Researcher: The gp53-like domain-containing protein from the Enterobacter cloacae complex offers a strand surface rich in greasy side chains, edged by glycine-containing loops. How does a helical minibinder cover the grease while satisfying the polar groups around it?

The target sequence is MSYQGYGSNWVKTVGGLIIQKGSLGFGIGSNLSSATFPVAFASGAVVNLTWSDVTPGGATPETARSYGIVVGTQTRTGFQAWMSGNGGFNLSYIAVGY

The starting 63-residue binder is MSFLEAFEMVLKHEKKEFKKEGISKKEAREIIEMAKDFLVKNLGFSKKTGDKMMEKFEKVFNQ

Structure prediction before any mutation:
Amino acid sequence: MSYQGYGSNWVKTVGGLIIQKGSLGFGIGSNLSSATFPVAFASGAVVNLTWSDVTPGGATPETARSYGIVVGTQTRTGFQAWMSGNGGFNLSYIAVGY
Amino acid sequence: MSFLEAFEMVLKHEKKEFKKEGISKKEAREIIEMAKDFLVKNLGFSKKTGDKMMEKFEKVFNQ
């Protein structure tokens, strides 16, 4: 095997590449949530967020929310995200960097 | 920035690190392919995304 290590949500290569996956939950009444990367980046990362539990059907559909990384909060170890509405949903992320 | 664009940028860094370590292009391909296989098998990446990752590898490492 040619890569340095891995876990349930990450891979790291001998060349320093790190790719990580995770999620952020927003509690009822909250617009803010924080993530800590399983493995710290040495330099930094690009983070992509996805709203992972869009609910288009049922008695209370939820299909329209805005979300993003809170400016100035991303570090080598994590970030804070904001999501509109009244909580109760999740974002997932993929982070890639070195 | 998309995942594939960010991955390509990180590959440019990896290429420099592999040169410093004396890792051949063939060895580098194996390293990156194993990471891609892990992502597809275990972290929910599609085969299509995995194939595009290896296209980015060839683009960066065929200078």

Modeller: All structures and binding outcomes here are computer predictions, not measurements. The binder's first helix lies over target L17, I19, V46 and V96, and its second covers target Y6, V11 and K21.

Researcher: Take binder edits E14K and F38L. E14 hydrogen-bonds to target T13 and the backbone of G15, G16 and L17, while F38 rests on target Y6 and V11. How does this mutant bind?

Modeller: Predicted binding is severely impaired, and no reliable pose emerges. Lysine cannot accept hydrogen bonds as glutamate does, a plausible cause, though F38L may contribute. The starting design remains the current lead.

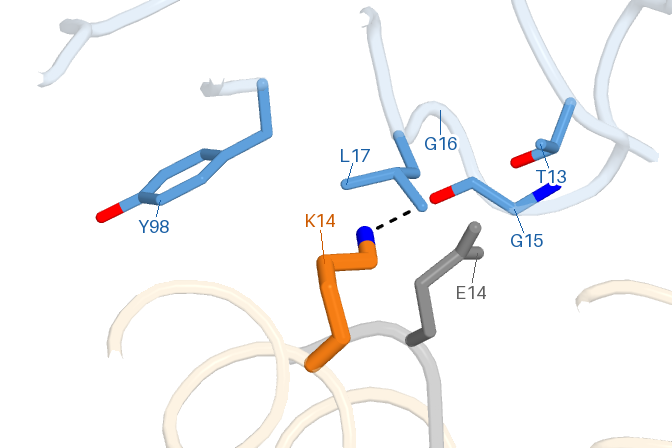
E14K beside target T13, G15, G16, L17 and Y98, with the old side chain gray, the new one orange and target residues blue. Throughout, dashed lines are the polar contacts of just the one model drawn; the text counts only contacts that most of the models share.

Researcher: Neither A28 nor K52 keeps in contact with the target. True or false: A28G with K52Q would boost affinity.

Modeller: True, predicted affinity rises, and this becomes the current lead. Neither new residue engages the target, although binder A35 now meets target V11. The contacts don't readily explain the gain.

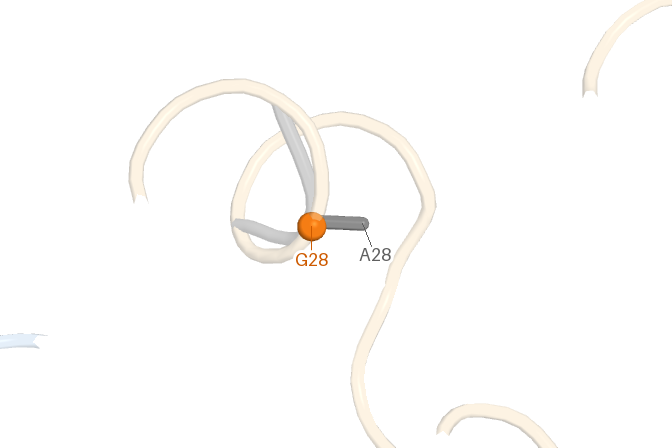
A28G, with no target residue near enough to draw.

Researcher: E21 also lacks a lasting target contact. With E21M as the only difference, would binding stay the same?

Modeller: No, it is predicted to increase, so E21M joins the current lead. Methionine reaches target V14, and a nonpolar chain probably suits that loop valine better than a carboxylate does.

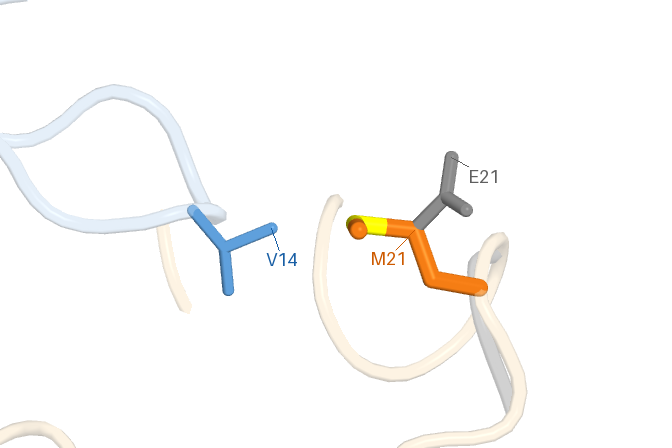
E21M beside target V14.

Researcher: E17 touches target G15. L43 lies against target N9 and K21, with a backbone hydrogen bond to K21. Are E17Y and L43N together enhancing or reducing?

Modeller: They are expected to be strongly reducing and are dropped. The tyrosine adds target V14, but the asparagine loses target N9. Binder E14 also loses its bond to target G16, and binder F18 leaves target G15, so a disturbed grip on that loop may be responsible.

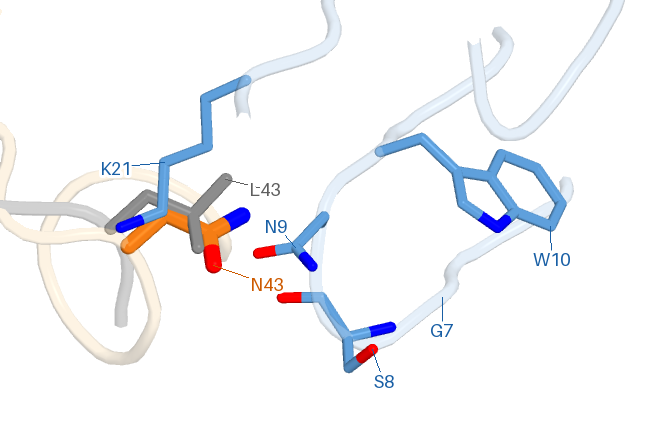
L43N with target G7, S8, N9, W10 and K21.

Researcher: V10 sits against target L17, V96, G97 and Y98, and F38 now touches just target Y6. What happens with V10W and F38I?

Modeller: Modelled binding is far weaker, so neither is kept. Tryptophan adds target G44 and a hydrogen bond to the V96 backbone, and isoleucine touches target Y6 and V11. Yet binder E14 loses its bond to target G16. The large ring may displace the helix, though the edits aren't separated.

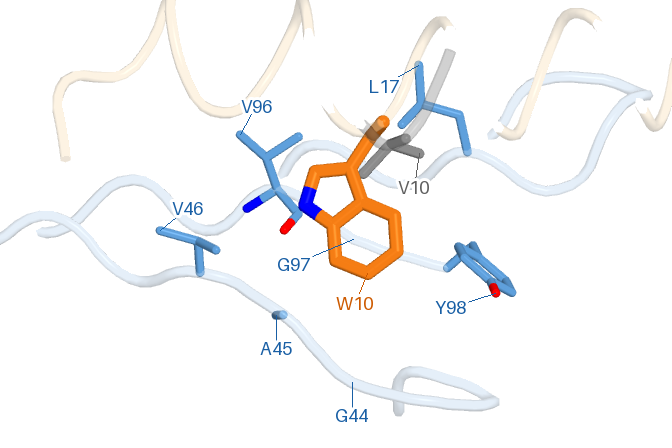
V10W among target L17, G44, V46, V96, G97 and Y98.

Researcher: Binder M1 touches target V46 and bonds to N48 through its backbone, while M34 grazes target Q4 and Y6. True or false: M1W with M34I would raise affinity.

Modeller: False, computed affinity falls, and the current lead stands. Tryptophan keeps the same partners, and isoleucine meets target Y3. These contacts give no clear reason for the loss.

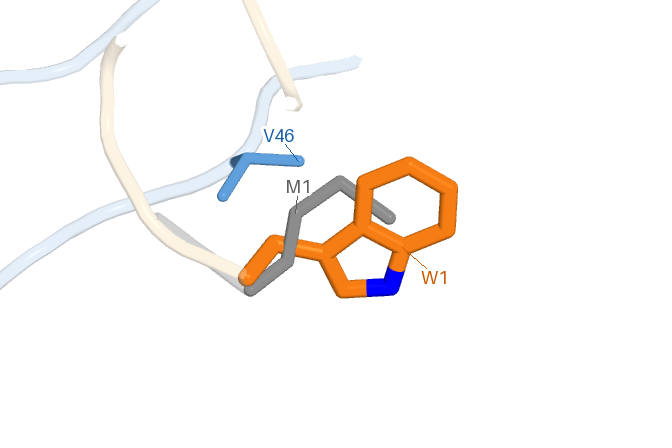
M1W beside target V46.

Researcher: A6 rests on target V46, and E14 bonds to target T13, G16 and L17. Would A6R with E14T leave binding unchanged?

Modeller: No, predicted binding drops sharply, without a dependable pose, and both are discarded. Threonine is probably too short to replace glutamate's bonds, and arginine puts bulk and charge against a valine. Either could suffice.

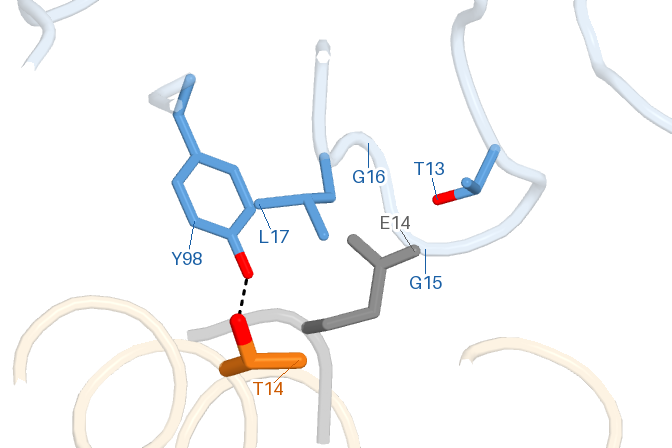
E14T with target T13, G15, G16, L17 and Y98.

Researcher: I31 contacts target Y3 and T13, and its backbone bonds to target Q4. Is I31V enhancing or reducing?

Modeller: It is expected to be neither and isn't adopted. Valine keeps target Q4 and T13 and trades Y3 for V14, apparently an even exchange.

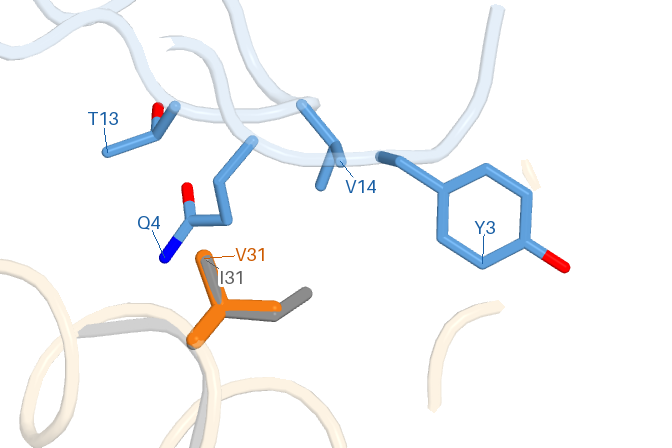
I31V with target Y3, Q4, T13 and V14.

Researcher: Consider V10K and L43Y, replacing the valine on target L17 and V96 through Y98, and the leucine on target N9 and K21. How would you characterise binding?

Modeller: As greatly impaired in the prediction, with no trustworthy pose, so the current lead stays. Burying lysine among nonpolar residues is likely costly, and tyrosine may crowd its site.

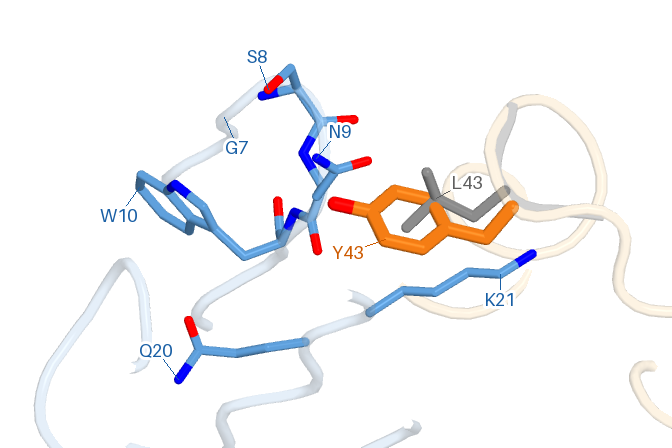
L43Y laid onto the earlier design's pose, near target G7, S8, N9, W10, Q20 and K21.

Researcher: M21 leans on target V14. True or false: M21L would improve affinity.

Modeller: False, predicted affinity stays about level, and methionine is retained. Leucine also covers target V14, suggesting that nonpolar character matters more here than exact shape.

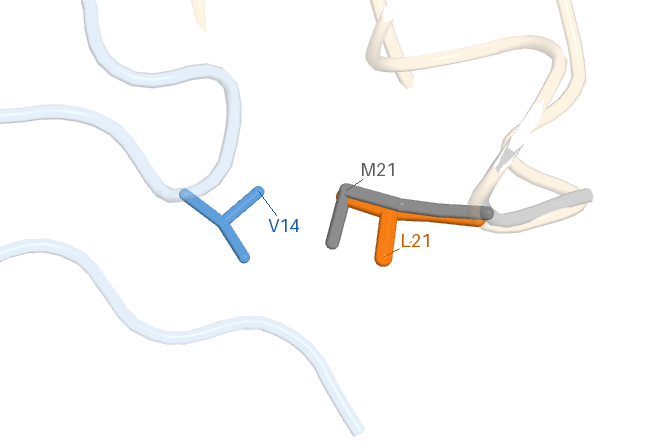
M21L beside target V14.

Researcher: H13 lies against target Y98, and E27 just brushes target Y3. With H13L and E27L, would binding stay the same?

Modeller: No, it is predicted to decrease greatly, and neither is kept. The leucine at 13 still touches target Y98, the one at 27 has no stable partner, and binder M1 loses its bond to target N48. Losing a ring against tyrosine could matter, as could exposing a greasy side chain at 27.

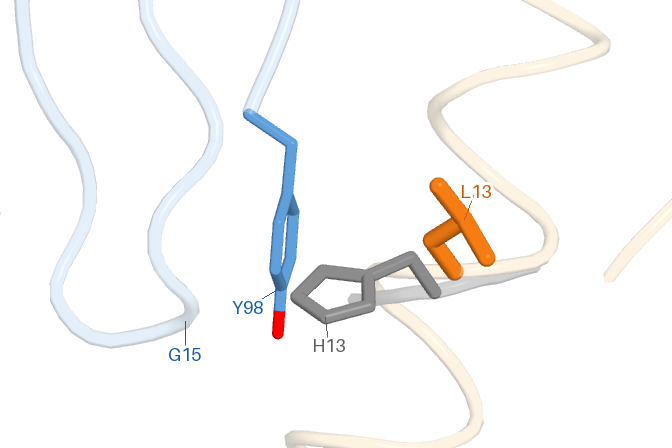
H13L near target G15 and Y98.

Researcher: A6 contacts target V46, and M53 only skims target I19. Are A6M and M53L enhancing or reducing?

Modeller: They are expected to be heavily reducing, with no convincing pose, and are set aside. Both mutants that enlarge A6 fare badly, hinting at little room there, but each carries another edit.

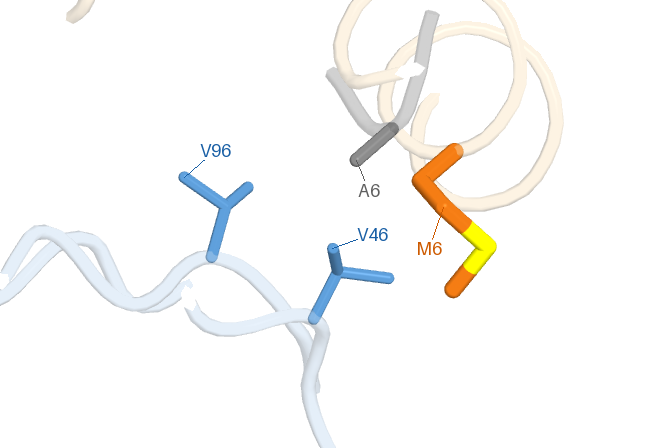
A6M near target V46 and V96.

Researcher: S2 grazes target N48, and V10 covers target L17, V96, G97 and Y98. What do S2K and V10A do?

Modeller: Predicted binding is essentially unchanged, so the current lead holds. Lysine still only grazes target N48, and alanine keeps just target L17. Unless S2K compensates, position 10 seems to tolerate shrinking better than bulk or charge.

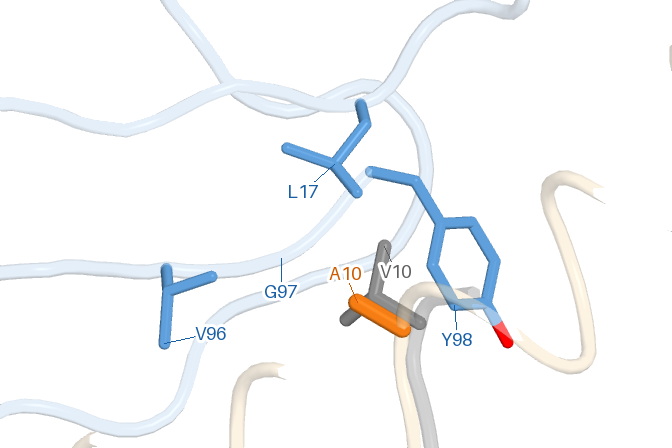
V10A with target L17, V96, G97 and Y98.

Researcher: I31 touches target Y3, Q4 and T13, and L43 touches target N9 and K21. True or false: I31L with L43M would boost affinity.

Modeller: False, modelled affinity is about the same, and neither is adopted. Leucine keeps target Q4 and shifts to V14, while methionine adds target W10 and Q20. Binder A35 leaves target V11, however, so gains and losses may cancel.

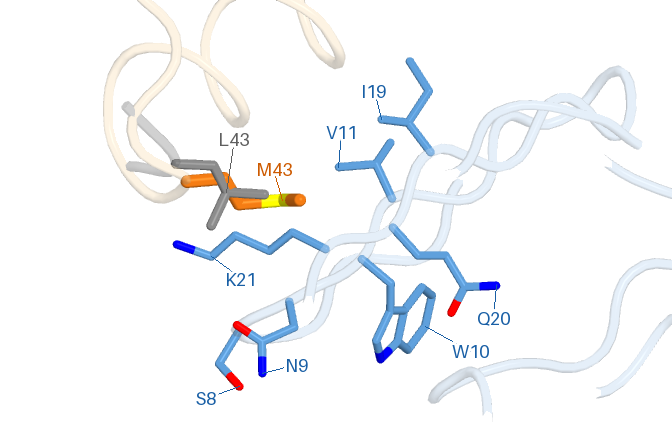
L43M among target S8, N9, W10, V11, I19, Q20 and K21.

Researcher: F38 touches target Y6, and L39 sits on target V11 and I19. Would F38I with L39A leave binding as it is?

Modeller: No, predicted binding increases, and this mutant becomes the current lead. Isoleucine covers target Y6 and V11, while alanine makes no lasting contact. Binder N42 now bonds to the backbone of target G7, touches S8 and takes over the K21 bond from binder L43. Smaller side chains may let the helix reseat, though neither edit alone can be credited. This also makes V10W the likelier cause of the earlier loss with F38I.

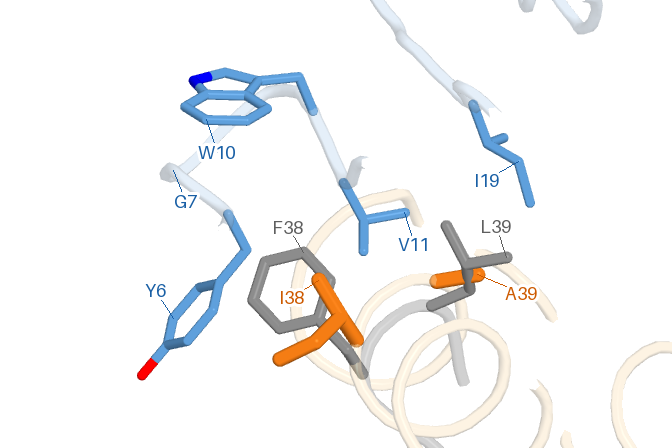
F38I and L39A with target Y6, G7, W10, V11 and I19.

Researcher: H13 rests on target Y98. Is H13F enhancing or reducing?

Modeller: It is expected to be neither, and histidine stays. Phenylalanine keeps the contact with target Y98, so either flat ring seems to serve.

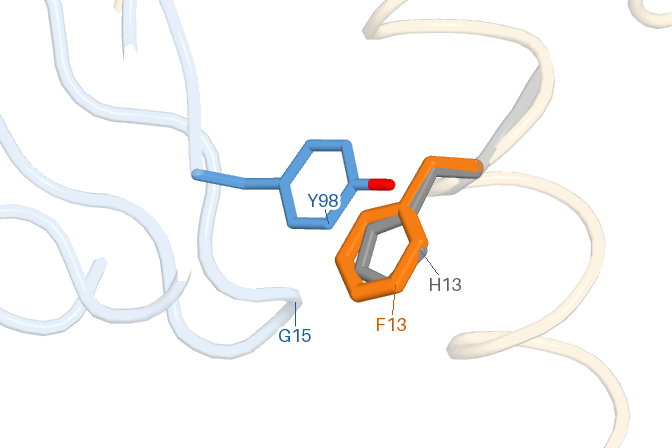
H13F near target G15 and Y98.

Researcher: I38 covers target Y6 and V11, and L43 now touches target N9, I19 and K21. How does binding respond to I38M and L43T?

Modeller: It is predicted to weaken, so both are dropped. Methionine keeps the same partners, while threonine gives up target N9 and I19 and picks up I94. A short polar residue may cover this patch poorly, which also fits the L43N mutant, though neither edit is isolated.

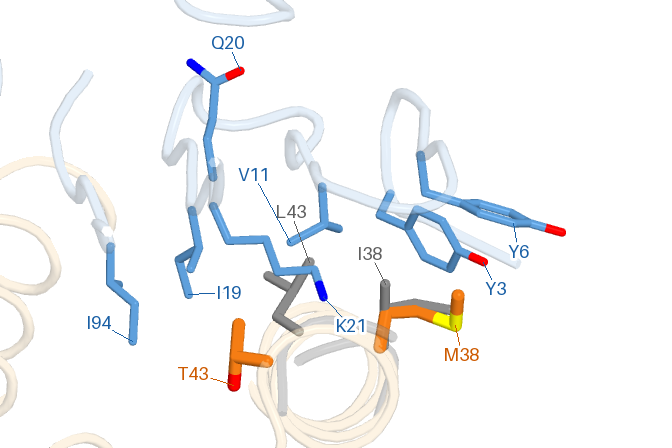
L43T and I38M with target Y3, Y6, V11, I19, Q20, K21 and I94.

Researcher: Which design is best overall?

Modeller: The one carrying E21M, A28G, F38I, L39A and K52Q. It is predicted to bind far better than the start, with a confidently modelled interface.

Its sequence is MSFLEAFEMVLKHEKKEFKKMGISKKEGREIIEMAKDIAVKNLGFSKKTGDQMMEKFEKVFNQ

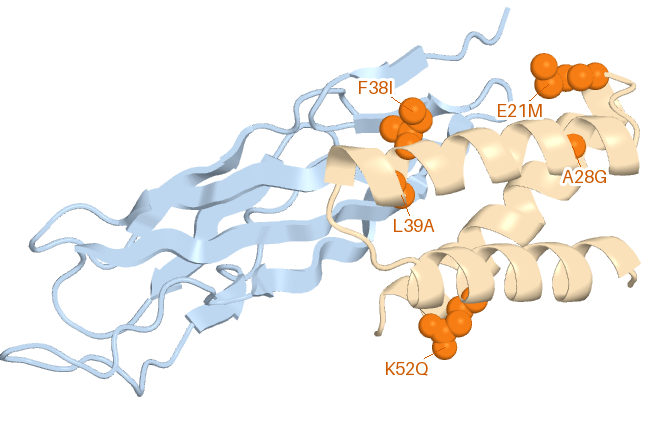
The final complex, with the target pale blue, the binder pale orange and side chains that differ from the start as orange spheres.

Researcher: What does this target want from a binder?

Modeller: The predictions favor a nonpolar face, with binder F3, F7 and F45 covering target L17, I19, I94 and V96, though those three are never edited. Alongside it, they favor glutamate at binder 14 bonding to the target's T13 to L17 stretch, small residues at 6 and 10, a ring at 13 against target Y98, and methionine or leucine at 21 against target V14.

On the second helix, they favor binder I38 paired with A39, N42 bonding to target G7 and K21, and leucine or perhaps methionine at 43, while 31 accepts several aliphatic side chains. With the caution that the evidence comes from paired edits, they argue against replacing E14, adding bulk or charge at 6 or 10, and putting short polar residues or tyrosine at 43.